# Minibinder substitutions against a Xanthomonadaceae single-stranded DNA-binding protein

Target sequence: MHVEFKSKTSANHREYKNKWYGEQQAALHVAGADYPLPFKVNVERGHEYEPGQYNLAGDSFGTDQHGNLRLNRVRIGSRISAPPPLPKG

Starting binder: GPSAEQLLAAFVVVALRLQHRPERRDARPEAVLRVERRYVTAEFTAEDLGEERPGRRERVTVRFPRSSSFEEALAAMTGAAARLERLMQ

Predicted structure:
Amino acid sequence: MHVEFKSKTSANHREYKNKWYGEQQAALHVAGADYPLPFKVNVERGHEYEPGQYNLAGDSFGTDQHGNLRLNRVRIGSRISAPPPLPKG
Amino acid sequence: GPSAEQLLAAFVVVALRLQHRPERRDARPEAVLRVERRYVTAEFTAEDLGEERPGRRERVTVRFPRSSSFEEALAAMTGAAARLERLMQ
């Protein structure tokens, strides 16, 4: 499971307290899923994520006292440096 | 039905969609997923910690069959998240 940004571009820009921010398009890639799951990230201008693939931060997940899965604040983690292998002819 | 990984991914993407809110409203979404033999229960909670409505807490629960398709599970949790957002406005 990892996050992908295909473009550094953000949209729906709004000014707030002398800062510009918008929504950057992202997708969650899941093993065995037919297609990635799209979502948007609020970003300030100049803080858009570089295109690439990212881990989710490991402290996003926990369990409660009954063993149920608990999500805290889910965060985009480190950038994955290695691209997927390309098919060779 | 969906694999455990697919169910987790649907849960995670819904949480990601909920938590990206404007800076001045410090909503802290928490989410719990309980997987039982025949049913799955997802609970989304938000507490408004910002200055506009301090201490406001809302909770939405959705329950769907363990046999649901991935798309049905995603839609059920997305609907719960949308209801939670409307309650928090």
């Amino acid at each position: 499971m990892h996050v992908e940004f295909k473009s550094k571009t953000s949209a729906n820009h709004r000014e707030y307290k002398n800062k510009w921010y918008g929504e950057q398009q992202a997708a969650l890639h899941v093993a065995g899923a037919d297609y990635p799951l799209p979502f948007k990230v609020n970003v300030e201008r100049g803080h858009e994520y570089e295109p690439g693939q990212y881990n989710l931060a490991g402290d996003s997940f926990g369990t409660d006292q009954h063993g149920n899965l608990r999500l805290n604040r889910v965060r985009i983690g480190s950038r994955i440096s290695a691209p997927p292998p390309l098919p060779k002819g | 039905g969906p694999s455990a990984e697919q169910l987790l991914a649907a849960f995670v993407v819904v949480a990601l969609r909920l938590q990206h809110r404007p800076e001045r409203r410090d909503a802290r979404p928490e989410a719990v997923l309980r997987v039982e033999r025949r049913y799955v229960t997802a609970e989304f909670t938000a507490e408004d910690l910002g200055e506009e409505r301090p201490g406001r807490r809302e909770r939405v629960t959705v329950r769907f069959p363990r046999s649901s398709s991935f798309e049905e599970a995603l839609a059920a949790m997305t609907g719960a998240a949308a209801r939670l957002e409307r309650l928090m406005q």

All structures and binding effects here are model predictions, and experiments might show something different.

## The binder's first strand and first helix

After V32T, the binder was predicted to bind about as well as the starting design, which remained the baseline. This strand position traded packing on target N68 for packing on target R70. Threonine is branched like valine and similar in size, which may explain the tolerance.

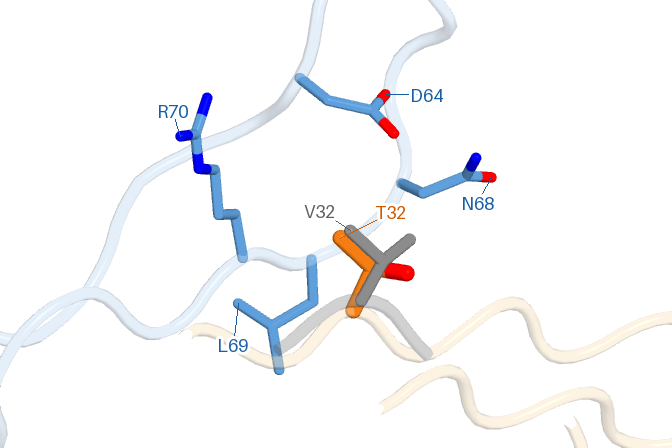
V32T beside target D64, N68, L69 and R70, with the old side chain gray, the new one orange and target residues blue. These views use one predicted model apiece and draw its polar contacts as dashes; the text follows the consensus of the predictions, so the two can differ.

Binding-wise, the V13I/E71D mutant was essentially unchanged in the prediction, and neither substitution was kept. In the first helix, isoleucine retained valine's contacts with target L37 and F39 and also reached L28. In the second helix, shortening binder E71 removed only a glancing contact with target Y35.

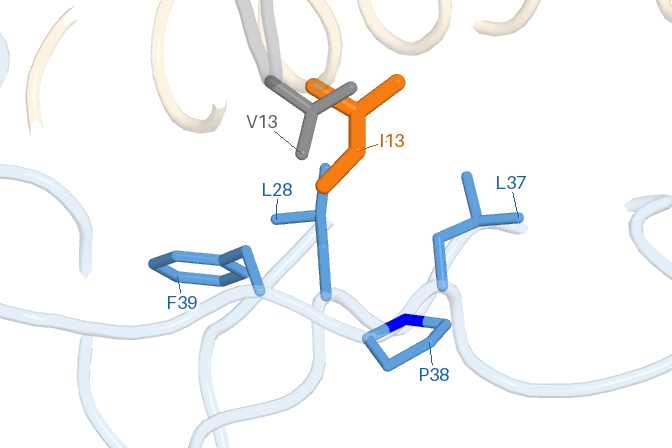
V13I with target L28, L37, P38 and F39.

For Q19R with R24G, the computed verdict was unfavorable. Binder Q19 had packed on target R73 and V74 and hydrogen-bonded to the V74 backbone, whereas arginine only grazed N42 and V74. Binder loop position 24 made no lasting contact either way. The lost glutamine contacts were a plausible cause, though a more flexible loop could also have contributed.

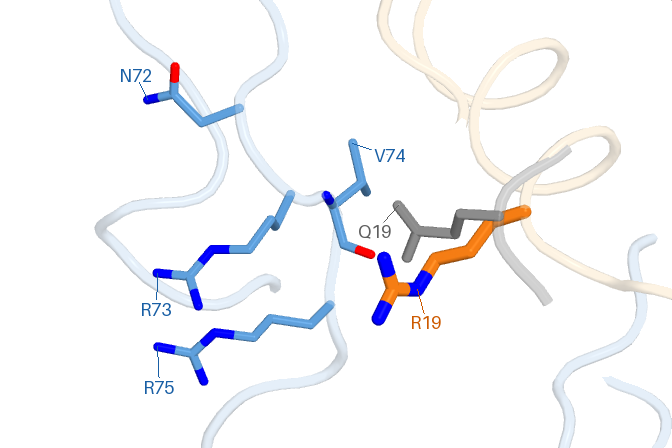
Q19R near target N72, R73, V74 and R75.

In silico, the E5K/A46V mutant's affinity improved over the baseline. Neither site explained this directly: binder residue 5 only brushed target V30 and A31, and residue 46, on the second strand, had no steady contact. Elsewhere, binder P22 gained packing on target R14, Y16 and Y21. This mutant became the baseline.

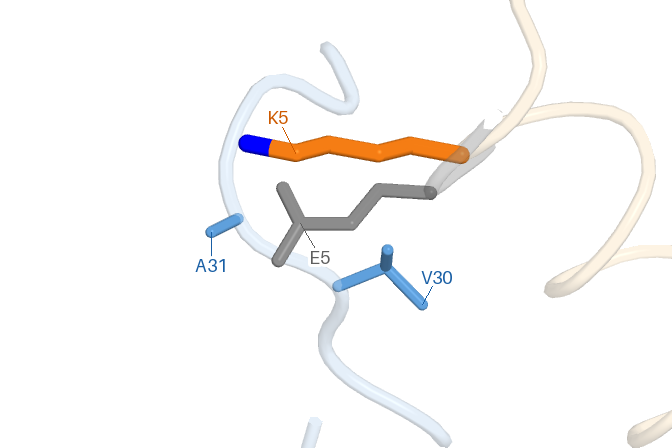
E5K beside target V30 and A31.

## The binder loop and the neighboring helix

The R24D/R25H/F70V mutant looked like a step backward in predicted binding. In the binder loop, D24 kept a backbone hydrogen bond to target R73, and H25 kept one to N42 but lost arginine's packing on Y21. In the second helix, valine no longer reached target L37 as F70 had. Either loss of packing could have mattered.

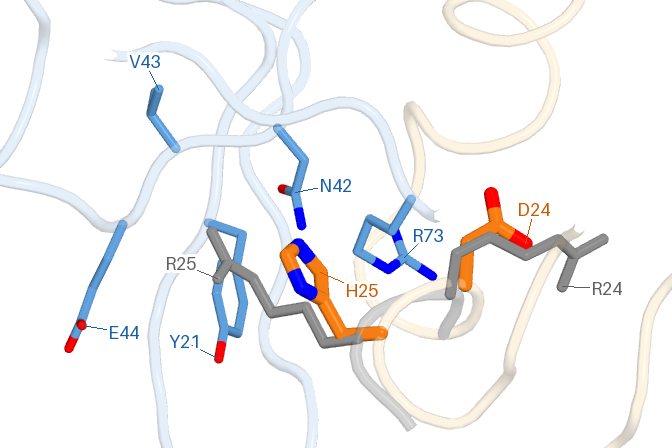
R25H and R24D with target Y21, N42, V43, E44 and R73.

Together, A15G, P22R and P29L left modelled binding about where it was, and were not retained. Binder residue 15 barely met target L71 as either alanine or glycine. Arginine lost P22's packing on target R14, Y16, Y21 and N42, and leucine lost P29's packing on R73. That so much could go suggested these proline contacts were dispensable.

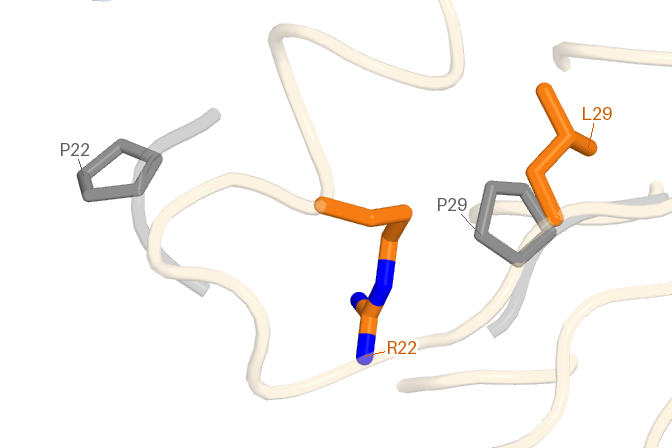
P22R and P29L, with the old binder laid onto the new pose and no target residue near enough to draw.

After R17I, the binder was expected to bind far more loosely. In the first helix, R17 had hydrogen-bonded to the backbone of target P38 and packed on F39, while isoleucine made no stable contact. A short, branched hydrocarbon offers neither arginine's reach nor its hydrogen-bond donors, a likely reason for the drop.

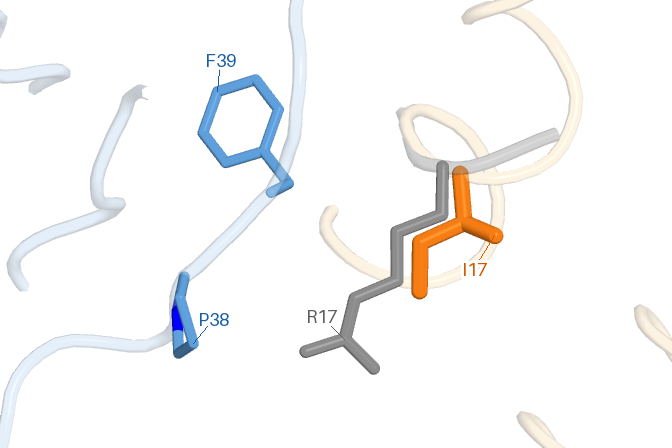
R17I beside target P38 and F39.

Binding-wise, the L8M/Q19N/P29E mutant was strongly impaired in the model. Binder residue 8 moved from target M1 to L69. The shorter N19 kept the hydrogen bond to the target V74 backbone but lost its packing on R73 and V74. Binder E29 replaced packing on target R73 with a salt bridge, which evidently did not rescue the combination. No single substitution could be blamed.

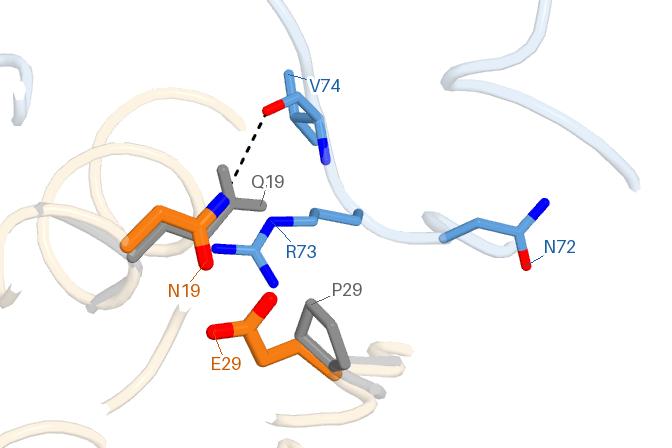
Q19N and P29E with target N72, R73 and V74.

## The helix face near target L71 and its surroundings

For A15F, the predicted verdict was strongly favorable. Alanine in the first helix had scarcely reached target L71 and V74, whereas phenylalanine packed on both and on N72. The ring probably filled vacant space and buried hydrophobic surface. Binder H20 also gained a hydrogen bond to target N42. A15F was carried into the baseline.

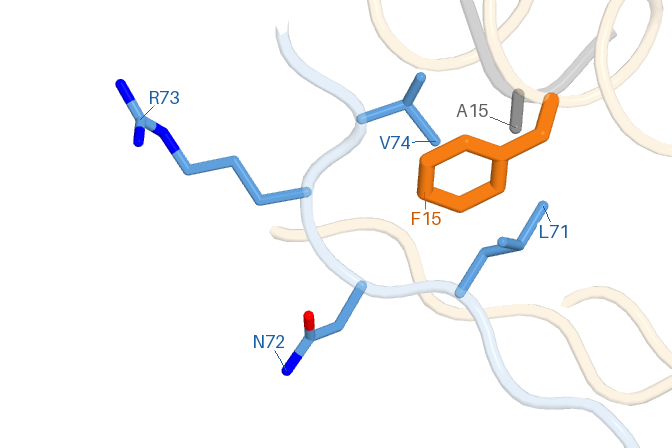
A15F with target L71, N72, R73 and V74.

In silico, the affinity of E23N/R25Q/V32I was on par with the baseline, which stayed in place. Binder N23 turned a faint contact with target R14 into a hydrogen bond, while Q25 kept packing on target Y16 but lost Y21. Binder I32 only skimmed target N68 and R70, where valine had packed. Gains and losses may have cancelled.

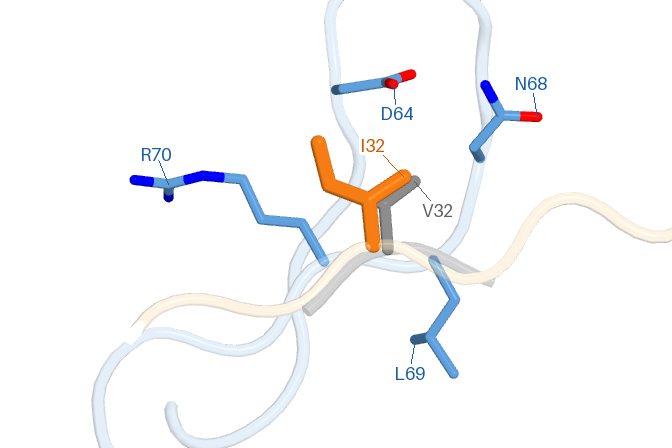
V32I near target D64, N68, L69 and R70.

The F11T/L74I mutant looked like a setback for computed affinity. Binder F11 had packed on target L69 and L71, and the small, polar threonine only grazed L71. In the second helix, I74 gained packing on target L37, but binder F70 lost it. Reduced hydrophobic cover was one possible cause, though the pair did not separate the effects of the two substitutions.

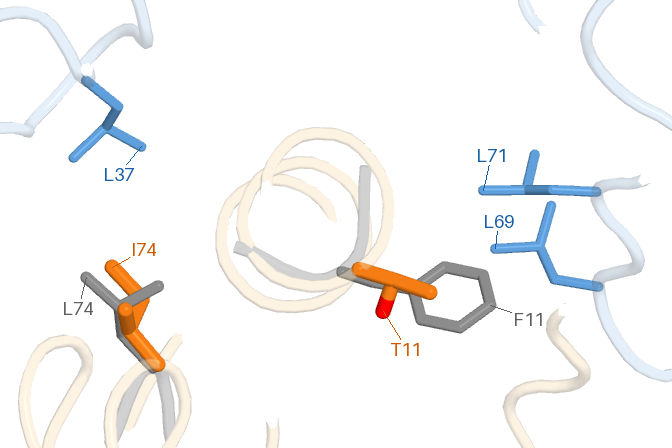
F11T and L74I with target L37, L69 and L71.

R17Y with E30D weakened predicted binding sharply. Tyrosine lost binder R17's hydrogen bond to the target P38 backbone and found no lasting replacement. On the binder strand, D30 kept the salt bridge to target R70 but lost the longer glutamate's packing there. Given the R17I result, removing the arginine was the likelier cause.

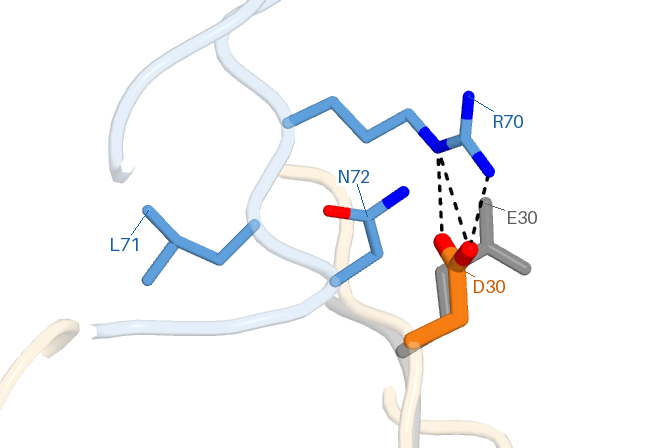
E30D beside target R70, L71 and N72.

After F15W, the binder was predicted to bind much more loosely. Tryptophan still packed on target L71 and V74, and exchanged packing on N72 for a hydrogen bond to its backbone. These local contacts did not explain so large a drop. The bulkier ring may have shifted the helix, since binder H20 lost its hydrogen bond to target N42.

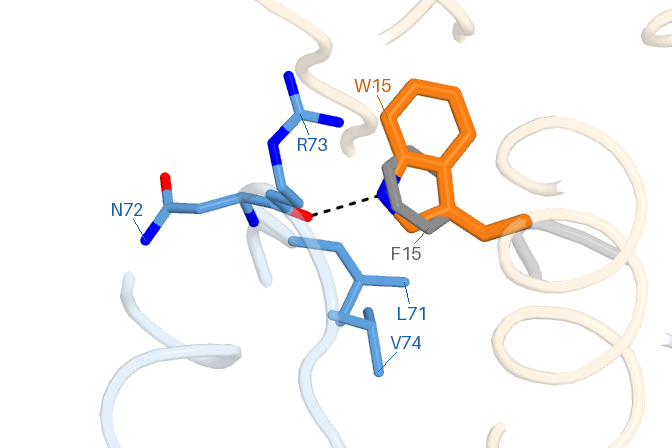
F15W with target L71, N72, R73 and V74.

## The binder loop and the helix–strand surface

Binding-wise, the R24L mutant was computed to be about unchanged and was not kept. Neither arginine nor leucine made steady contact with the target from this loop position, so the swap from charged to hydrophobic apparently had little to act on.

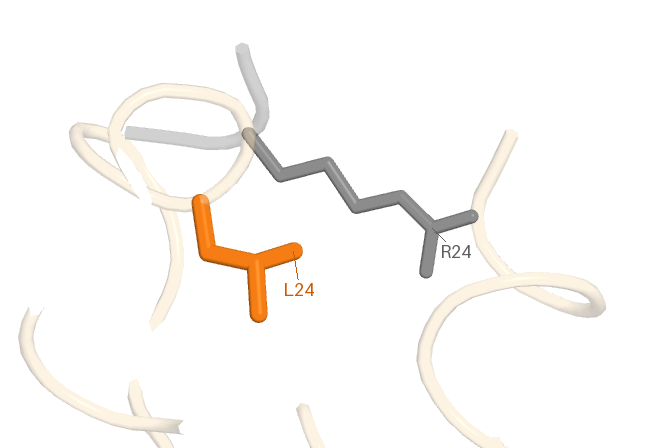
R24L, with no target residue close enough to be drawn.

For K5E, P22Y and R24L together, the modelled verdict was favorable. The restored binder E5 hydrogen-bonded to the target M1 backbone and packed on V30, which lysine had only brushed. Binder Y22 lost proline's faint contacts, but L24 now packed on target Y16, Y21 and N42 and made a backbone hydrogen bond to R14. Since R24L alone had changed little, removing the proline may have let the loop settle differently. All three substitutions entered the baseline.

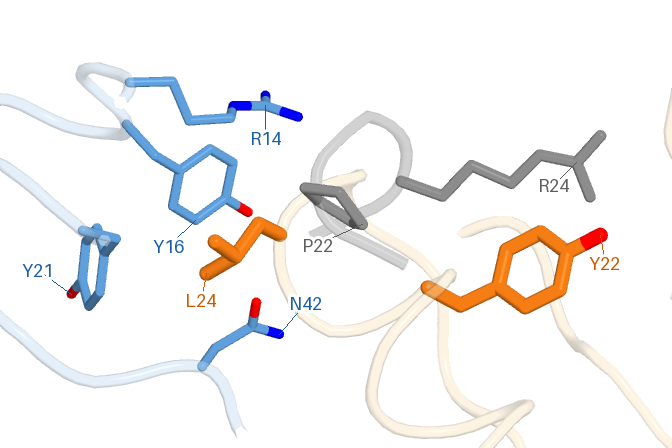
R24L and P22Y with target R14, Y16, Y21 and N42, the old binder laid onto the new pose.

In silico, the F15W/L16Q/V32A mutant's affinity fell far below the baseline. Binder W15 kept phenylalanine's contacts and added target R73. Binder Q16 held on to target F39 and hydrogen-bonded to the K40 backbone but lost V74, and A32 gave up valine's packing on target N68 and R70. F15W had already been costly alone, so the effect of the other two remained unclear.

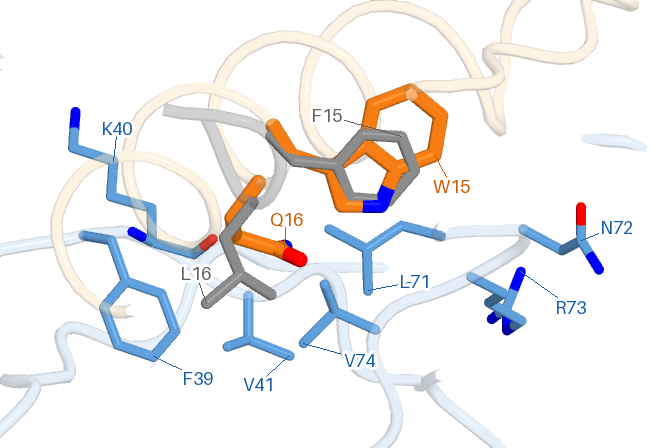
F15W and L16Q with target F39, K40, V41 and L71 through V74.

The F11Y/L24N/R34Q mutant looked like a wash in the prediction, leaving the baseline as it was. Binder Y11 kept the packing on target L69 and L71 and added a hydrogen bond to the L69 backbone. Binder N24 preserved leucine's contacts apart from target N42, and Q34 packed on target N68 as arginine had. Most of the interface was conserved, consistent with the outcome.

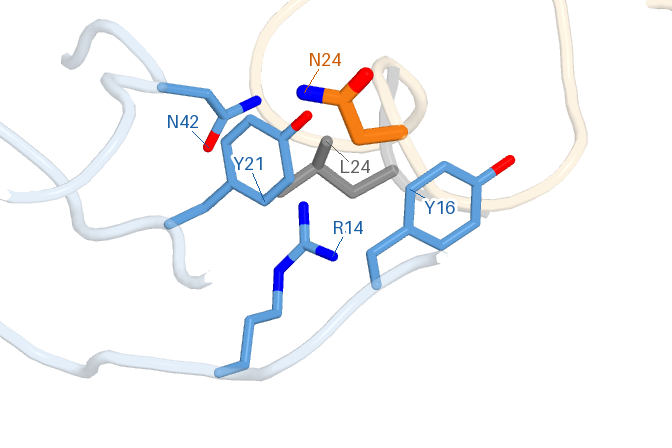
L24N with target R14, Y16, Y21 and N42.

F11N, V13A and R34M together left expected binding roughly as it was, and were not adopted. Binder N11 only grazed target L69 and L71, A13 kept target L37 but lost F39, and M34 still packed on target N68. Binder L8 gained packing on target F61 and L69, perhaps compensating. Binder R17 also lost its hydrogen bond to target P38, so that bond alone may not explain the arginine's value.

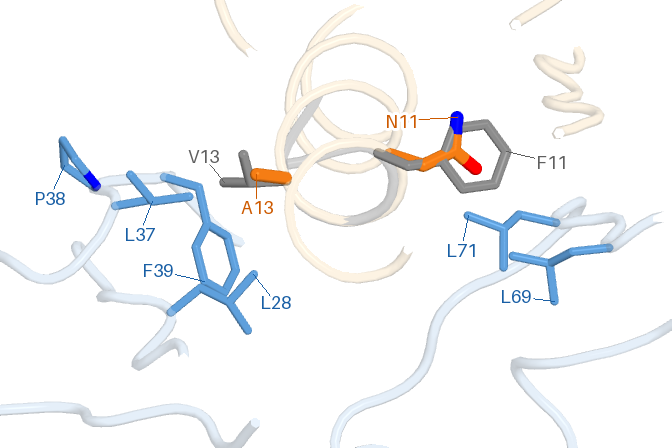
V13A and F11N with target L28, L37, P38, F39, L69 and L71.

## What the predictions favor against this target

The best design carried A15F, P22Y, R24L and A46V, with position 5 back at glutamate. It had a confidently modelled interface and was predicted to bind far better than the starting binder.

Final binder: GPSAEQLLAAFVVVFLRLQHRYELRDARPEAVLRVERRYVTAEFTVEDLGEERPGRRERVTVRFPRSSSFEEALAAMTGAAARLERLMQ

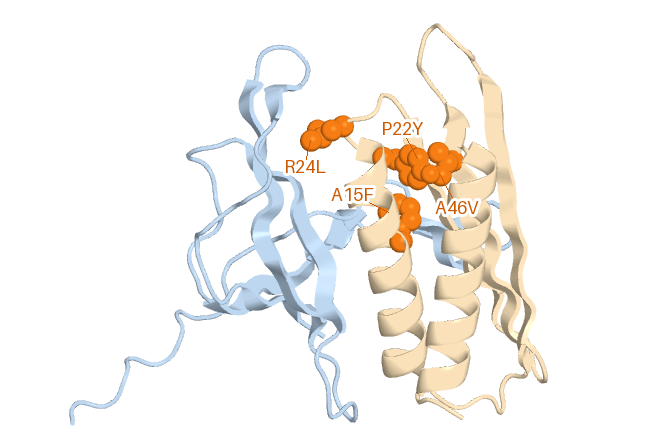
The whole final complex, with the target pale blue, the binder pale orange and side chains that differ from the start as orange spheres.

The predictions favor a helix that lays hydrophobic side chains across target L28, L37, F39, F61, L69, L71 and V74. The clearest preferences were phenylalanine at binder position 15, against target L71, N72 and V74, and arginine at 17, beside the target P38 backbone. Binder V12 and L16 supplied more of the hydrophobic face, while positions 11 and 13 accepted smaller residues in one combination. Glutamine appeared the safest choice at binder position 19, though it was only replaced alongside other substitutions.

Beside the helix, the modelled complex paired binder A31 and L33 with target L71 and L69 through backbone hydrogen bonds. Acidic binder E30 met target R70, and a small branched residue suited position 32. In the binder loop, leucine or asparagine at 24 could lie against target Y16 and Y21 in designs that also carried Y22 and E5.

The predictions argue against tryptophan at binder position 15 and against replacing R17 with isoleucine or, probably, tyrosine. They also discourage counting on a new hydrogen bond or salt bridge, since several mutants gained one and still lost predicted affinity.